User: Which surface of the SUI1 domain-containing protein from a Gammaproteobacteria bacterium does this nanobody cover? These are the two chains, with residues numbered sequentially along each.
Target: MAVYSTEFGRLCPRCEKAIDSCQCSDANRSSGVQGPVYIRRESKGRGGKPVTLVSGLALETAALSTLAKKLRKRIGVGGSVVDGEILLQGDHRAAAQAYLSSAGFEVKISGG
Starting nanobody: EVQLVESGGGLVQAGGSLRLSCVASGIIISRNSMAWYRQPPGNERDWVATIWGRLELVADSVKGRFTVSRDNAKNTLYLQMNSLEPEDTATYYCWDNESRIWGQGTLVTVSS

Folding the sequences together gives this model.
């Protein structure tokens, strides 16, 4: 238990694959920091109402949900976590970029 | 060789405090996403807190009671645990996302 279990000591906590097989953020490992966080706007299939999507965060599900709560509270909007991405209601790309950049992430705005 | 060594666990009365340390070698923690997890007896390993850059995230179950921090000069990650409850009893593990290494764990027992 305390050393390594087959369940925990050999599994990636983010993707739950064996550590040896994990591909999470491999492109970002060379610098010791997470790679770029991407922020995009989408409105298709949403009655024309935009949402802001934040992707590329190398955080396990519970941590990602906690970050999403902080973003929703900071910006004052509704949102959720969908397929490993943070969704914010409305077009809040600038505010999300400012928050994540101040936290030390490299942020790229993609799409439009 | 990358190693993470946790310390600071022990027996404490409910309402008490402990500070856990995770001393890292073979990596520079200021560049990495670092986290604390805990495994209660007979249960799965749960996320507790993450620090990355200036981003500090804690699980809802410990919000307001636990604080994650690091001392870059000592290459050490900390978990300050206040207002401890019997439900906080667990082995606490340090995790480095870049090297994908677990520490060996430090046991915290909170008596009622």

Expert: It covers a helix with a greasy face and a basic edge, plus the loops beside it. In the starting model, the binder's Leu57, in the second binding loop (CDR2), lies against the target's Ala63, Thr66, Leu67 and Lys70. Framework Trp47 covers neighbouring Ala62 and Ala63, while framework Asp60 forms a salt bridge with the target's Lys69. Trp52, also in CDR2, meets the target's Gln34, Ala58 and Phe105, and the third loop (CDR3) reaches the target's Ile19, Arg29 and Gly32. The structures are models, and every effect on binding discussed here comes from a computed interface score, not from an experiment.

User: Take the starting design as the template. The first candidate carries two mutations, arginine 31 to glutamine and leucine 57 to glutamine. What happens?

Expert: Arg31, in CDR1, only grazes the target's Gly32, whereas Leu57 is buried against the helix. The pair is expected to be a much weaker binder, and the model no longer settles on a trustworthy arrangement, so there are no new contacts to read. A polar amide in a greasy spot is a likely cause, though the two mutations are not separated.

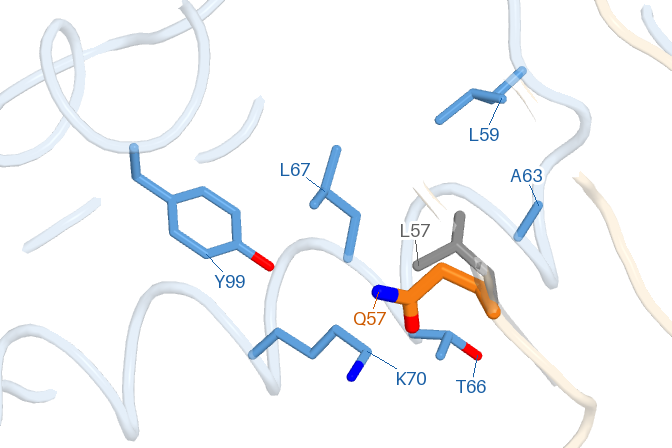
Leucine 57 to glutamine, old side chain gray and new one orange, laid onto the earlier pose beside the target's Ala63, Thr66, Leu67 and Lys70 in blue. Each close-up shows one of several predicted models, with close polar atoms joined by dashes; the text follows the consensus of the predictions, so the two can differ.

User: The template is unchanged, then. What about leucine 57 to glutamate with serine 99 to alanine?

Expert: Leu57 has the same helix contacts as before, and Ser99, in CDR3, has no steady contact with the target. This candidate is predicted to weaken binding severely, again without a dependable pose. Glutamate could in principle pair with the target's Lys70, but its charge probably suits the surrounding greasy residues poorly.

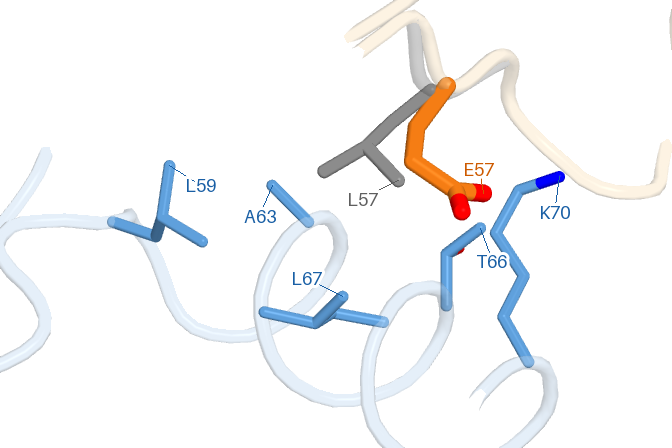
Leucine 57 to glutamate, laid onto the earlier pose near the target's Ala63, Thr66, Leu67 and Lys70.

User: Next, on the same template: arginine 54 to glycine and glutamate 98 to aspartate.

Expert: Arg54, in CDR2, lies on the target's Ala103 and bonds to it backbone to backbone; Glu98, in CDR3, rests on the target's Gly32. No real change in binding is predicted. The backbone bond survives in Gly54, which may be why the lost side chain costs little, and Asp98 still meets Gly32. The pose shifts somewhat, and the template stays.

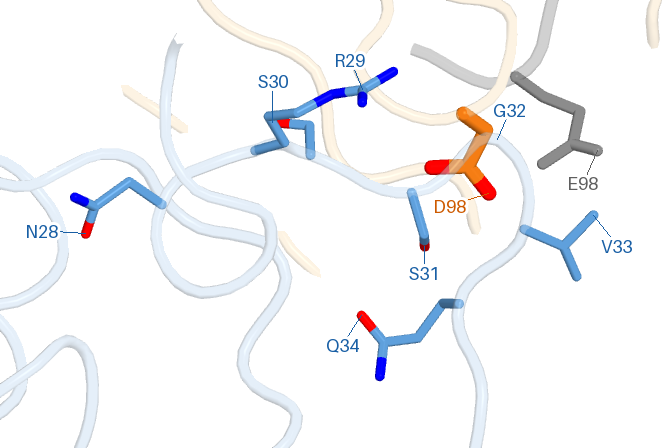
Glutamate 98 to aspartate, near the target's Arg29, Gly32 and Val33.

User: And leucine 55 to phenylalanine together with arginine 100 to tyrosine?

Expert: Leu55, in CDR2, touches the target's Leu67 and Phe105. Arg100, in CDR3, packs against the target's Ile19 and Arg29, with its positive charge close to Arg29's. The candidate is expected to be a weaker binder, so it is not kept. Yet Phe55 gains contact with the target's Tyr99, Leu100 and Ala103, and Tyr100 adds Pro13. The contacts do not explain the loss, nor show which mutation is responsible.

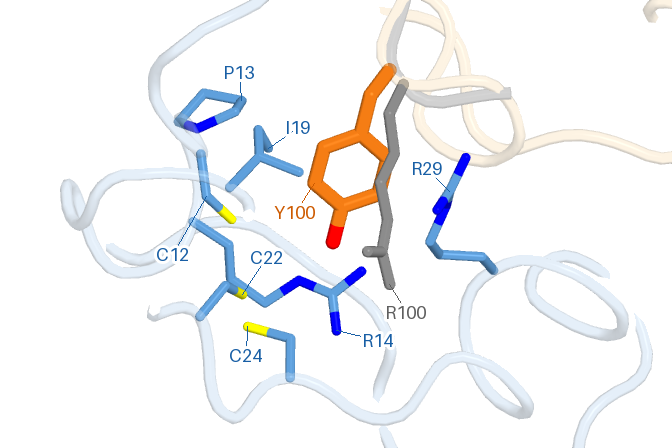
Arginine 100 to tyrosine, near the target's Pro13, Ile19 and Arg29.

User: Now threonine 50 to valine and leucine 57 to aspartate, still on the starting design.

Expert: Thr50, in CDR2, lightly touches the target's Leu59 and Ala63, and Leu57 covers the helix. A large predicted loss follows, with no reliable pose. Aspartate is short and charged, so it probably cannot replace leucine's greasy contact, though Val50 may contribute too.

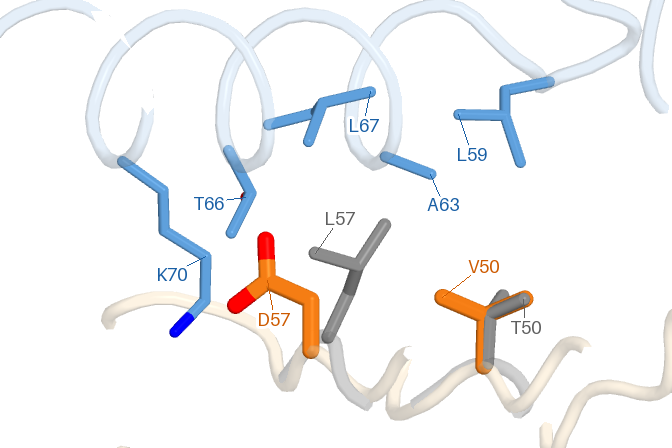
Threonine 50 to valine and leucine 57 to aspartate, laid onto the earlier pose near the target's Leu59, Ala63, Thr66 and Lys70.

User: What does serine 99 to alanine do by itself?

Expert: Ser99 makes no lasting contact with the target, and neither does Ala99. Binding is predicted to stay about level, and the template stands. Nearby, the binder's Asn97 gains a hydrogen bond to the backbone of the target's Ala58, without a visible benefit. This also suggests that Glu57 caused most of the damage in the earlier pair containing Ala99.

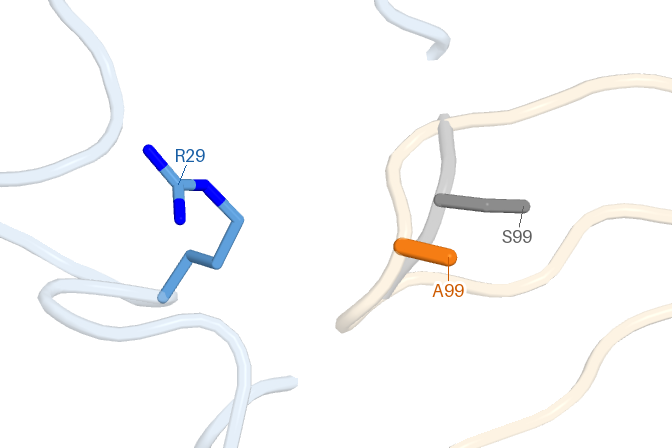
Serine 99 to alanine, with the target's Arg29 nearby.

User: Consider leucine 57 to tyrosine with valine 58 to isoleucine.

Expert: Leu57 has its usual place on the helix, and its CDR2 neighbour Val58 just brushes the target's Thr66. The pair is expected to be a far weaker binder, and its pose cannot be trusted. Tyrosine is bulkier than leucine and carries a hydroxyl, so a poor fit is plausible, but Ile58 cannot be ruled out as a contributor.

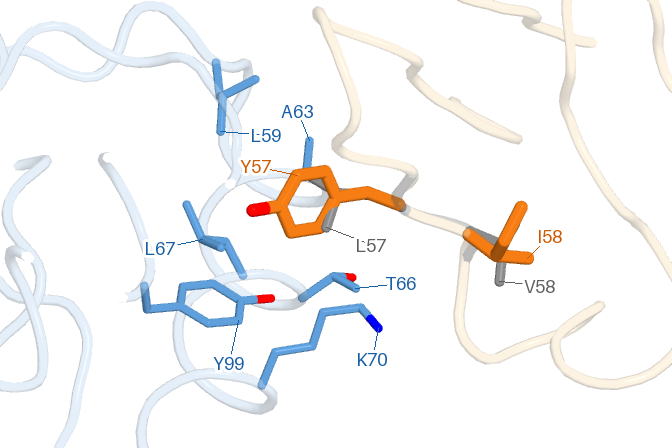
Leucine 57 to tyrosine and valine 58 to isoleucine, laid onto the earlier pose near the target's Ala63, Thr66, Leu67 and Lys70.

User: The following candidate has tryptophan 52 to isoleucine and glutamate 98 to proline.

Expert: Trp52 packs on the target's Gln34, Ala58 and Phe105, and Glu98 on its Gly32. Together the mutations are predicted to strengthen binding, so both are carried forward. Ile52 keeps Gln34 and Phe105 and exchanges Ala58 for Leu59, while Pro98 adds Val33. Elsewhere, Trp47 now bonds to the target's Glu60, and Arg100 moves away from Arg29. Ile52 plausibly helps by staying greasy against Phe105, but the credit cannot be divided.

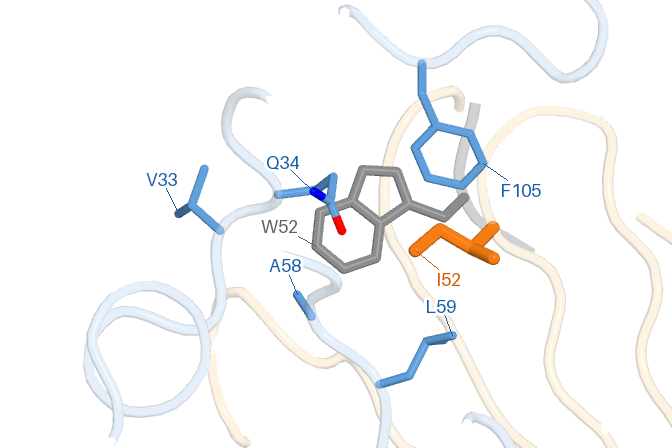
Tryptophan 52 to isoleucine, near the target's Gln34, Ala58, Leu59 and Phe105.

User: With Ile52 and Pro98 in the template, what does isoleucine 101 to tryptophan do?

Expert: Ile101, in CDR3, has no steady contact with the target. The prediction is essentially flat, so isoleucine stays. Trp101 does settle on the target's Gly9 and Arg10, but this added contact seems to bring no net advantage.

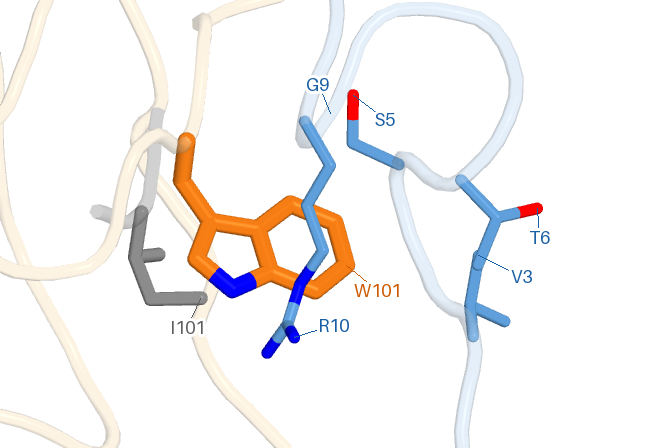
Isoleucine 101 to tryptophan, near the target's Gly9 and Arg10.

User: And glutamate 56 to threonine?

Expert: Glu56, in CDR2, does not hold on to the target either. Predicted binding hardly moves, and the template is kept. Thr56 merely grazes the target's Lys70. Around it, Trp47 loses its contacts with the target's Glu60 while Trp95 gains a hydrogen bond to the same residue, so the changes may roughly cancel.

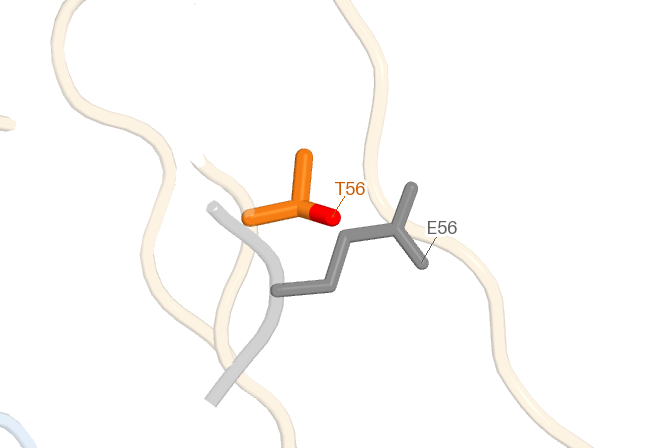
Glutamate 56 to threonine, with no target residue close enough to be drawn.

User: Now threonine 50 to methionine, combined with arginine 100 to tyrosine.

Expert: In this template Thr50 hydrogen-bonds to the target's Glu60. Arg100 packs on the target's Ile19 and bonds to the backbone of Ser30. The candidate is predicted to weaken binding greatly, so neither mutation is adopted. Tyr100 makes more contacts than arginine, including the target's Arg10 and Ser31, but Met50 only packs on Leu59. Methionine cannot replace threonine's hydroxyl, a possible reason for the loss, though the pair leaves the blame open.

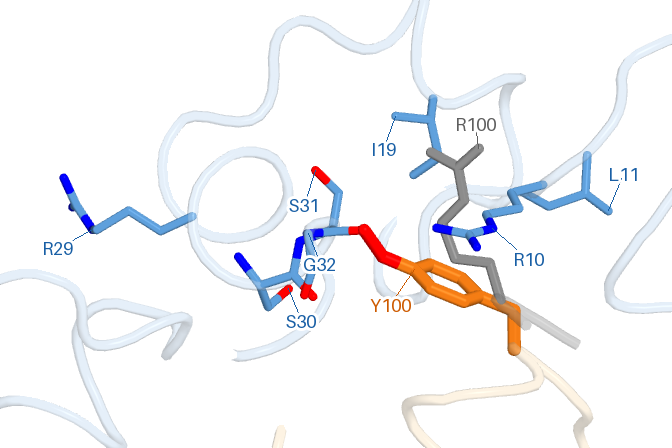
Arginine 100 to tyrosine, near the target's Arg10, Ile19, Ser30 and Ser31.

User: What about leucine 57 to glycine with proline 98 to tyrosine?

Expert: Leu57 still covers the target's Ala63, Thr66, Leu67 and Lys70, and Pro98 sits on its Gly32 and Val33. A steep predicted loss results, and the modelled pose is too uncertain to interpret. Glycine has no side chain to cover the helix, which probably matters, but Tyr98 could also do harm.

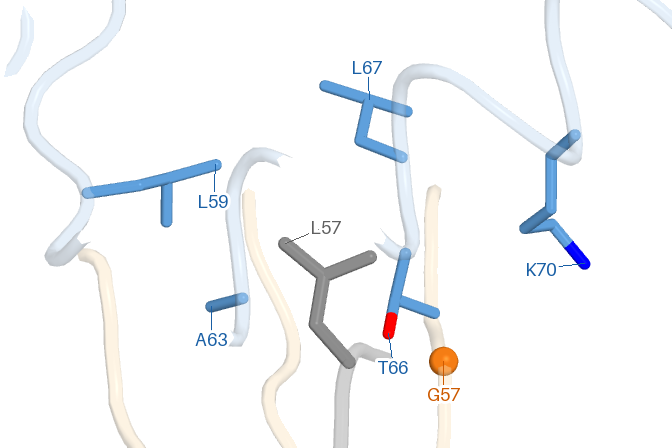
Leucine 57 to glycine, near the target's Ala63, Thr66, Leu67 and Lys70.

User: Leucine 57 to isoleucine is a gentler swap; here it comes with tryptophan 95 to phenylalanine.

Expert: Leu57 holds its helix contacts, and Trp95, in CDR3, packs on the target's Pro13. This candidate is expected to be a weaker binder, and the template remains. Ile57 keeps only Thr66, and Phe95 has no steady contact with the target. Isoleucine is just as greasy but differently shaped, so shape may matter at 57; the smaller ring at 95 may also contribute.

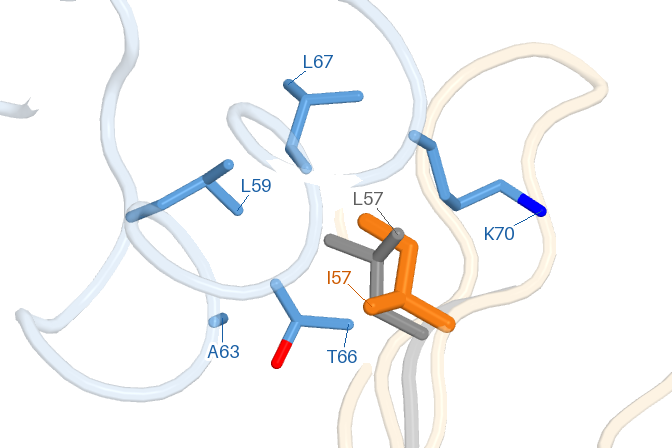
Leucine 57 to isoleucine, near the target's Ala63, Thr66, Leu67 and Lys70.

User: How does threonine 50 to serine fare alone?

Expert: Thr50 bonds to the target's Glu60. The mutation is predicted to be neutral, so threonine stays. Ser50 lightly touches Leu59, Glu60 and Ala63 on the target, and the pose shifts. Serine is also small and hydroxyl-bearing, which may be why it is tolerated.

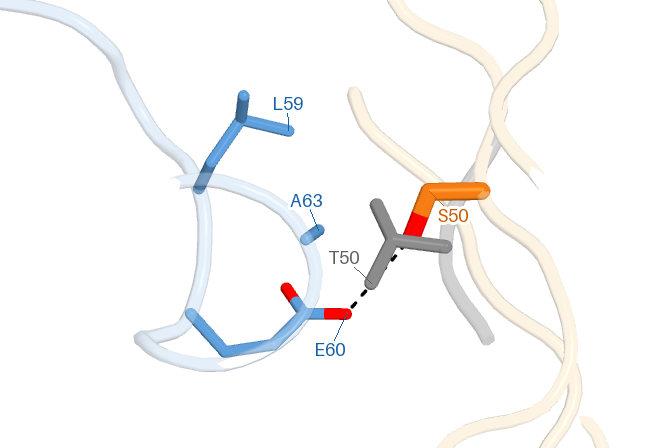
Threonine 50 to serine, near the target's Leu59, Glu60 and Ala63.

User: Then proline 98 to threonine, with isoleucine 101 to methionine?

Expert: Pro98 rests on the target's Gly32 and Val33; Ile101 has no firm partner there. Again, no meaningful change is predicted, and the template holds. Thr98 keeps Gly32 but drops Val33, and Met101 finds no steady contact. New contacts by Trp95 and Trp102 may offset the loss of Arg100's bond to the target's Ser30.

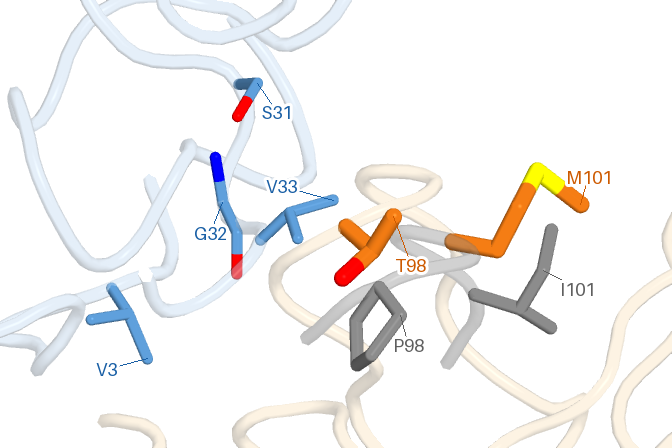
Proline 98 to threonine and isoleucine 101 to methionine, near the target's Gly32 and Val33.

User: Next is glycine 53 to arginine.

Expert: Gly53, in CDR2, barely meets the target's Ala103. Here there is a predicted gain, and Arg53 joins the template. Its side chain hydrogen-bonds to the backbone of the target's Gln34 and packs on Gln34, Gly104 and Phe105. A long, polar side chain where glycine has none is the likely reason, and as a lone mutation it earns the credit.

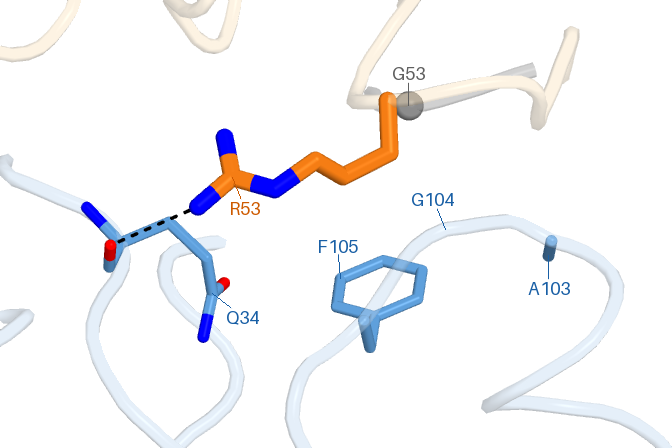
Glycine 53 to arginine, near the target's Gln34, Gly104 and Phe105.

User: On that template, what does leucine 57 to histidine do?

Expert: Leu57 now packs on the target's Leu59 as well as Ala63, Thr66, Leu67 and Lys70. Alone, this mutation is predicted to weaken binding drastically, so leucine stays. His57 retains Thr66, Leu67 and Lys70, and even hydrogen-bonds to Lys70, but loses Leu59 and Ala63. One polar bond apparently does not repay the lost greasy contact.

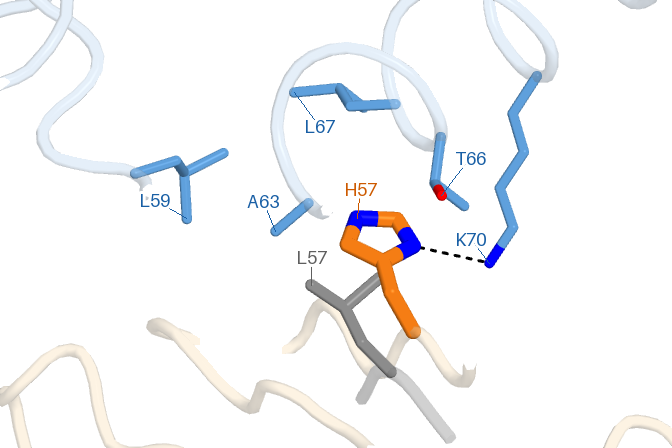
Leucine 57 to histidine, near the target's Leu59, Ala63, Thr66, Leu67 and Lys70.

User: And leucine 57 to threonine with asparagine 97 to tyrosine?

Expert: Leu57 has the same five partners, while Asn97, in CDR3, packs on the target's Gly32 and bonds to the backbone of Ala58. The pair is expected to bind less well, and is dropped. Tyr97 gains broad contact, including the target's Pro13, Leu59 and Glu60, but Thr57 only skims the helix. Threonine's smaller, more polar side chain is a reasonable suspect, though the pair does not prove it.

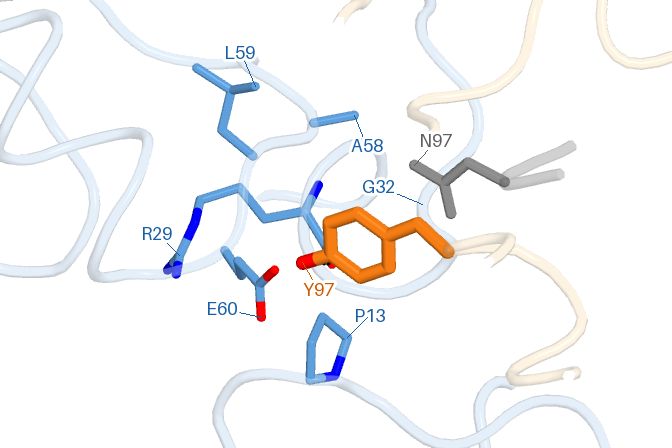
Asparagine 97 to tyrosine, near the target's Pro13, Arg29, Gly32, Ala58 and Glu60.

User: What if asparagine 97 becomes alanine instead, with Leu57 intact?

Expert: Asn97 starts with the same contact to Gly32 and bond to Ala58's backbone. Predicted binding is about unchanged, so the template is not replaced. Ala97 only lightly touches the target's Ser31, Gly32 and Glu60. Thr50 gains contact with the target's Ala63, which might compensate for the lost bond.

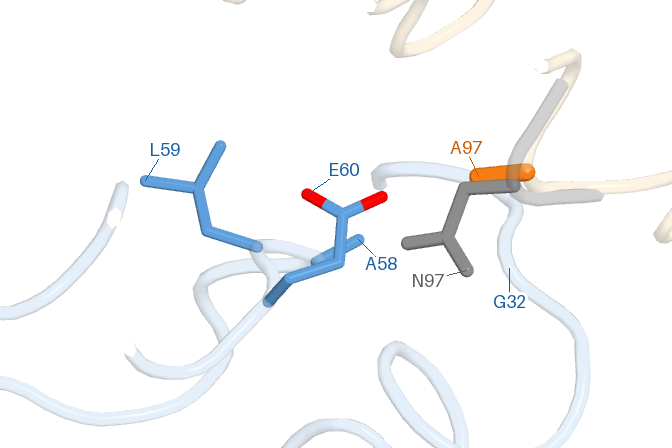
Asparagine 97 to alanine, near the target's Gly32, Ala58 and Glu60.

User: So which design comes out on top overall?

Expert: The template with Ile52, Arg53 and Pro98 does, and it is predicted to bind far more strongly than the starting design.
Final nanobody: EVQLVESGGGLVQAGGSLRLSCVASGIIISRNSMAWYRQPPGNERDWVATIIRRLELVADSVKGRFTVSRDNAKNTLYLQMNSLEPEDTATYYCWDNPSRIWGQGTLVTVSS

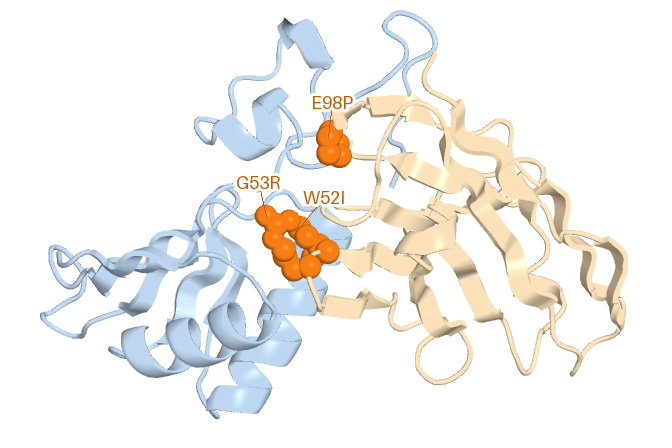
The whole final complex, target pale blue and binder pale orange, with the side chains that differ from the start as orange spheres.

User: What does this target want from a binder?

Expert: Above all, the predictions favor leucine at 57, against the target's Leu59, Ala63, Thr66, Leu67 and Lys70. Every replacement modelled there falls, whether acidic, polar, aromatic, absent as in glycine, or merely reshaped as in isoleucine. Histidine does so alone; the others come in pairs, so their exact cost is less certain.

Arginine at 53 is the clearest gain, reaching the target's Gln34, Gly104 and Phe105. Isoleucine at 52 suits the greasy side of Phe105, but its benefit is only seen together with Pro98. Position 98 itself looks tolerant, since pairs bringing aspartate or threonine there are neutral.

At 50, a small hydroxyl-bearing residue is favored; valine and methionine appear only in losing pairs. It is prudent to keep Leu55 and Arg100, because both pairs with Tyr100 lose, one of them also carrying Phe55, though neither position is tested alone. Trp47 against the helix and Asp60 paired with the target's Lys69 look worth keeping from their contacts, but no mutation tests them.

Positions 56, 97, 99 and 101 tolerate the single changes modelled, so they offer room to vary. The main thing to avoid is giving up Leu57's greasy cover for a polar bond or a charge, and extra contacts elsewhere should not be taken as proof of stronger binding.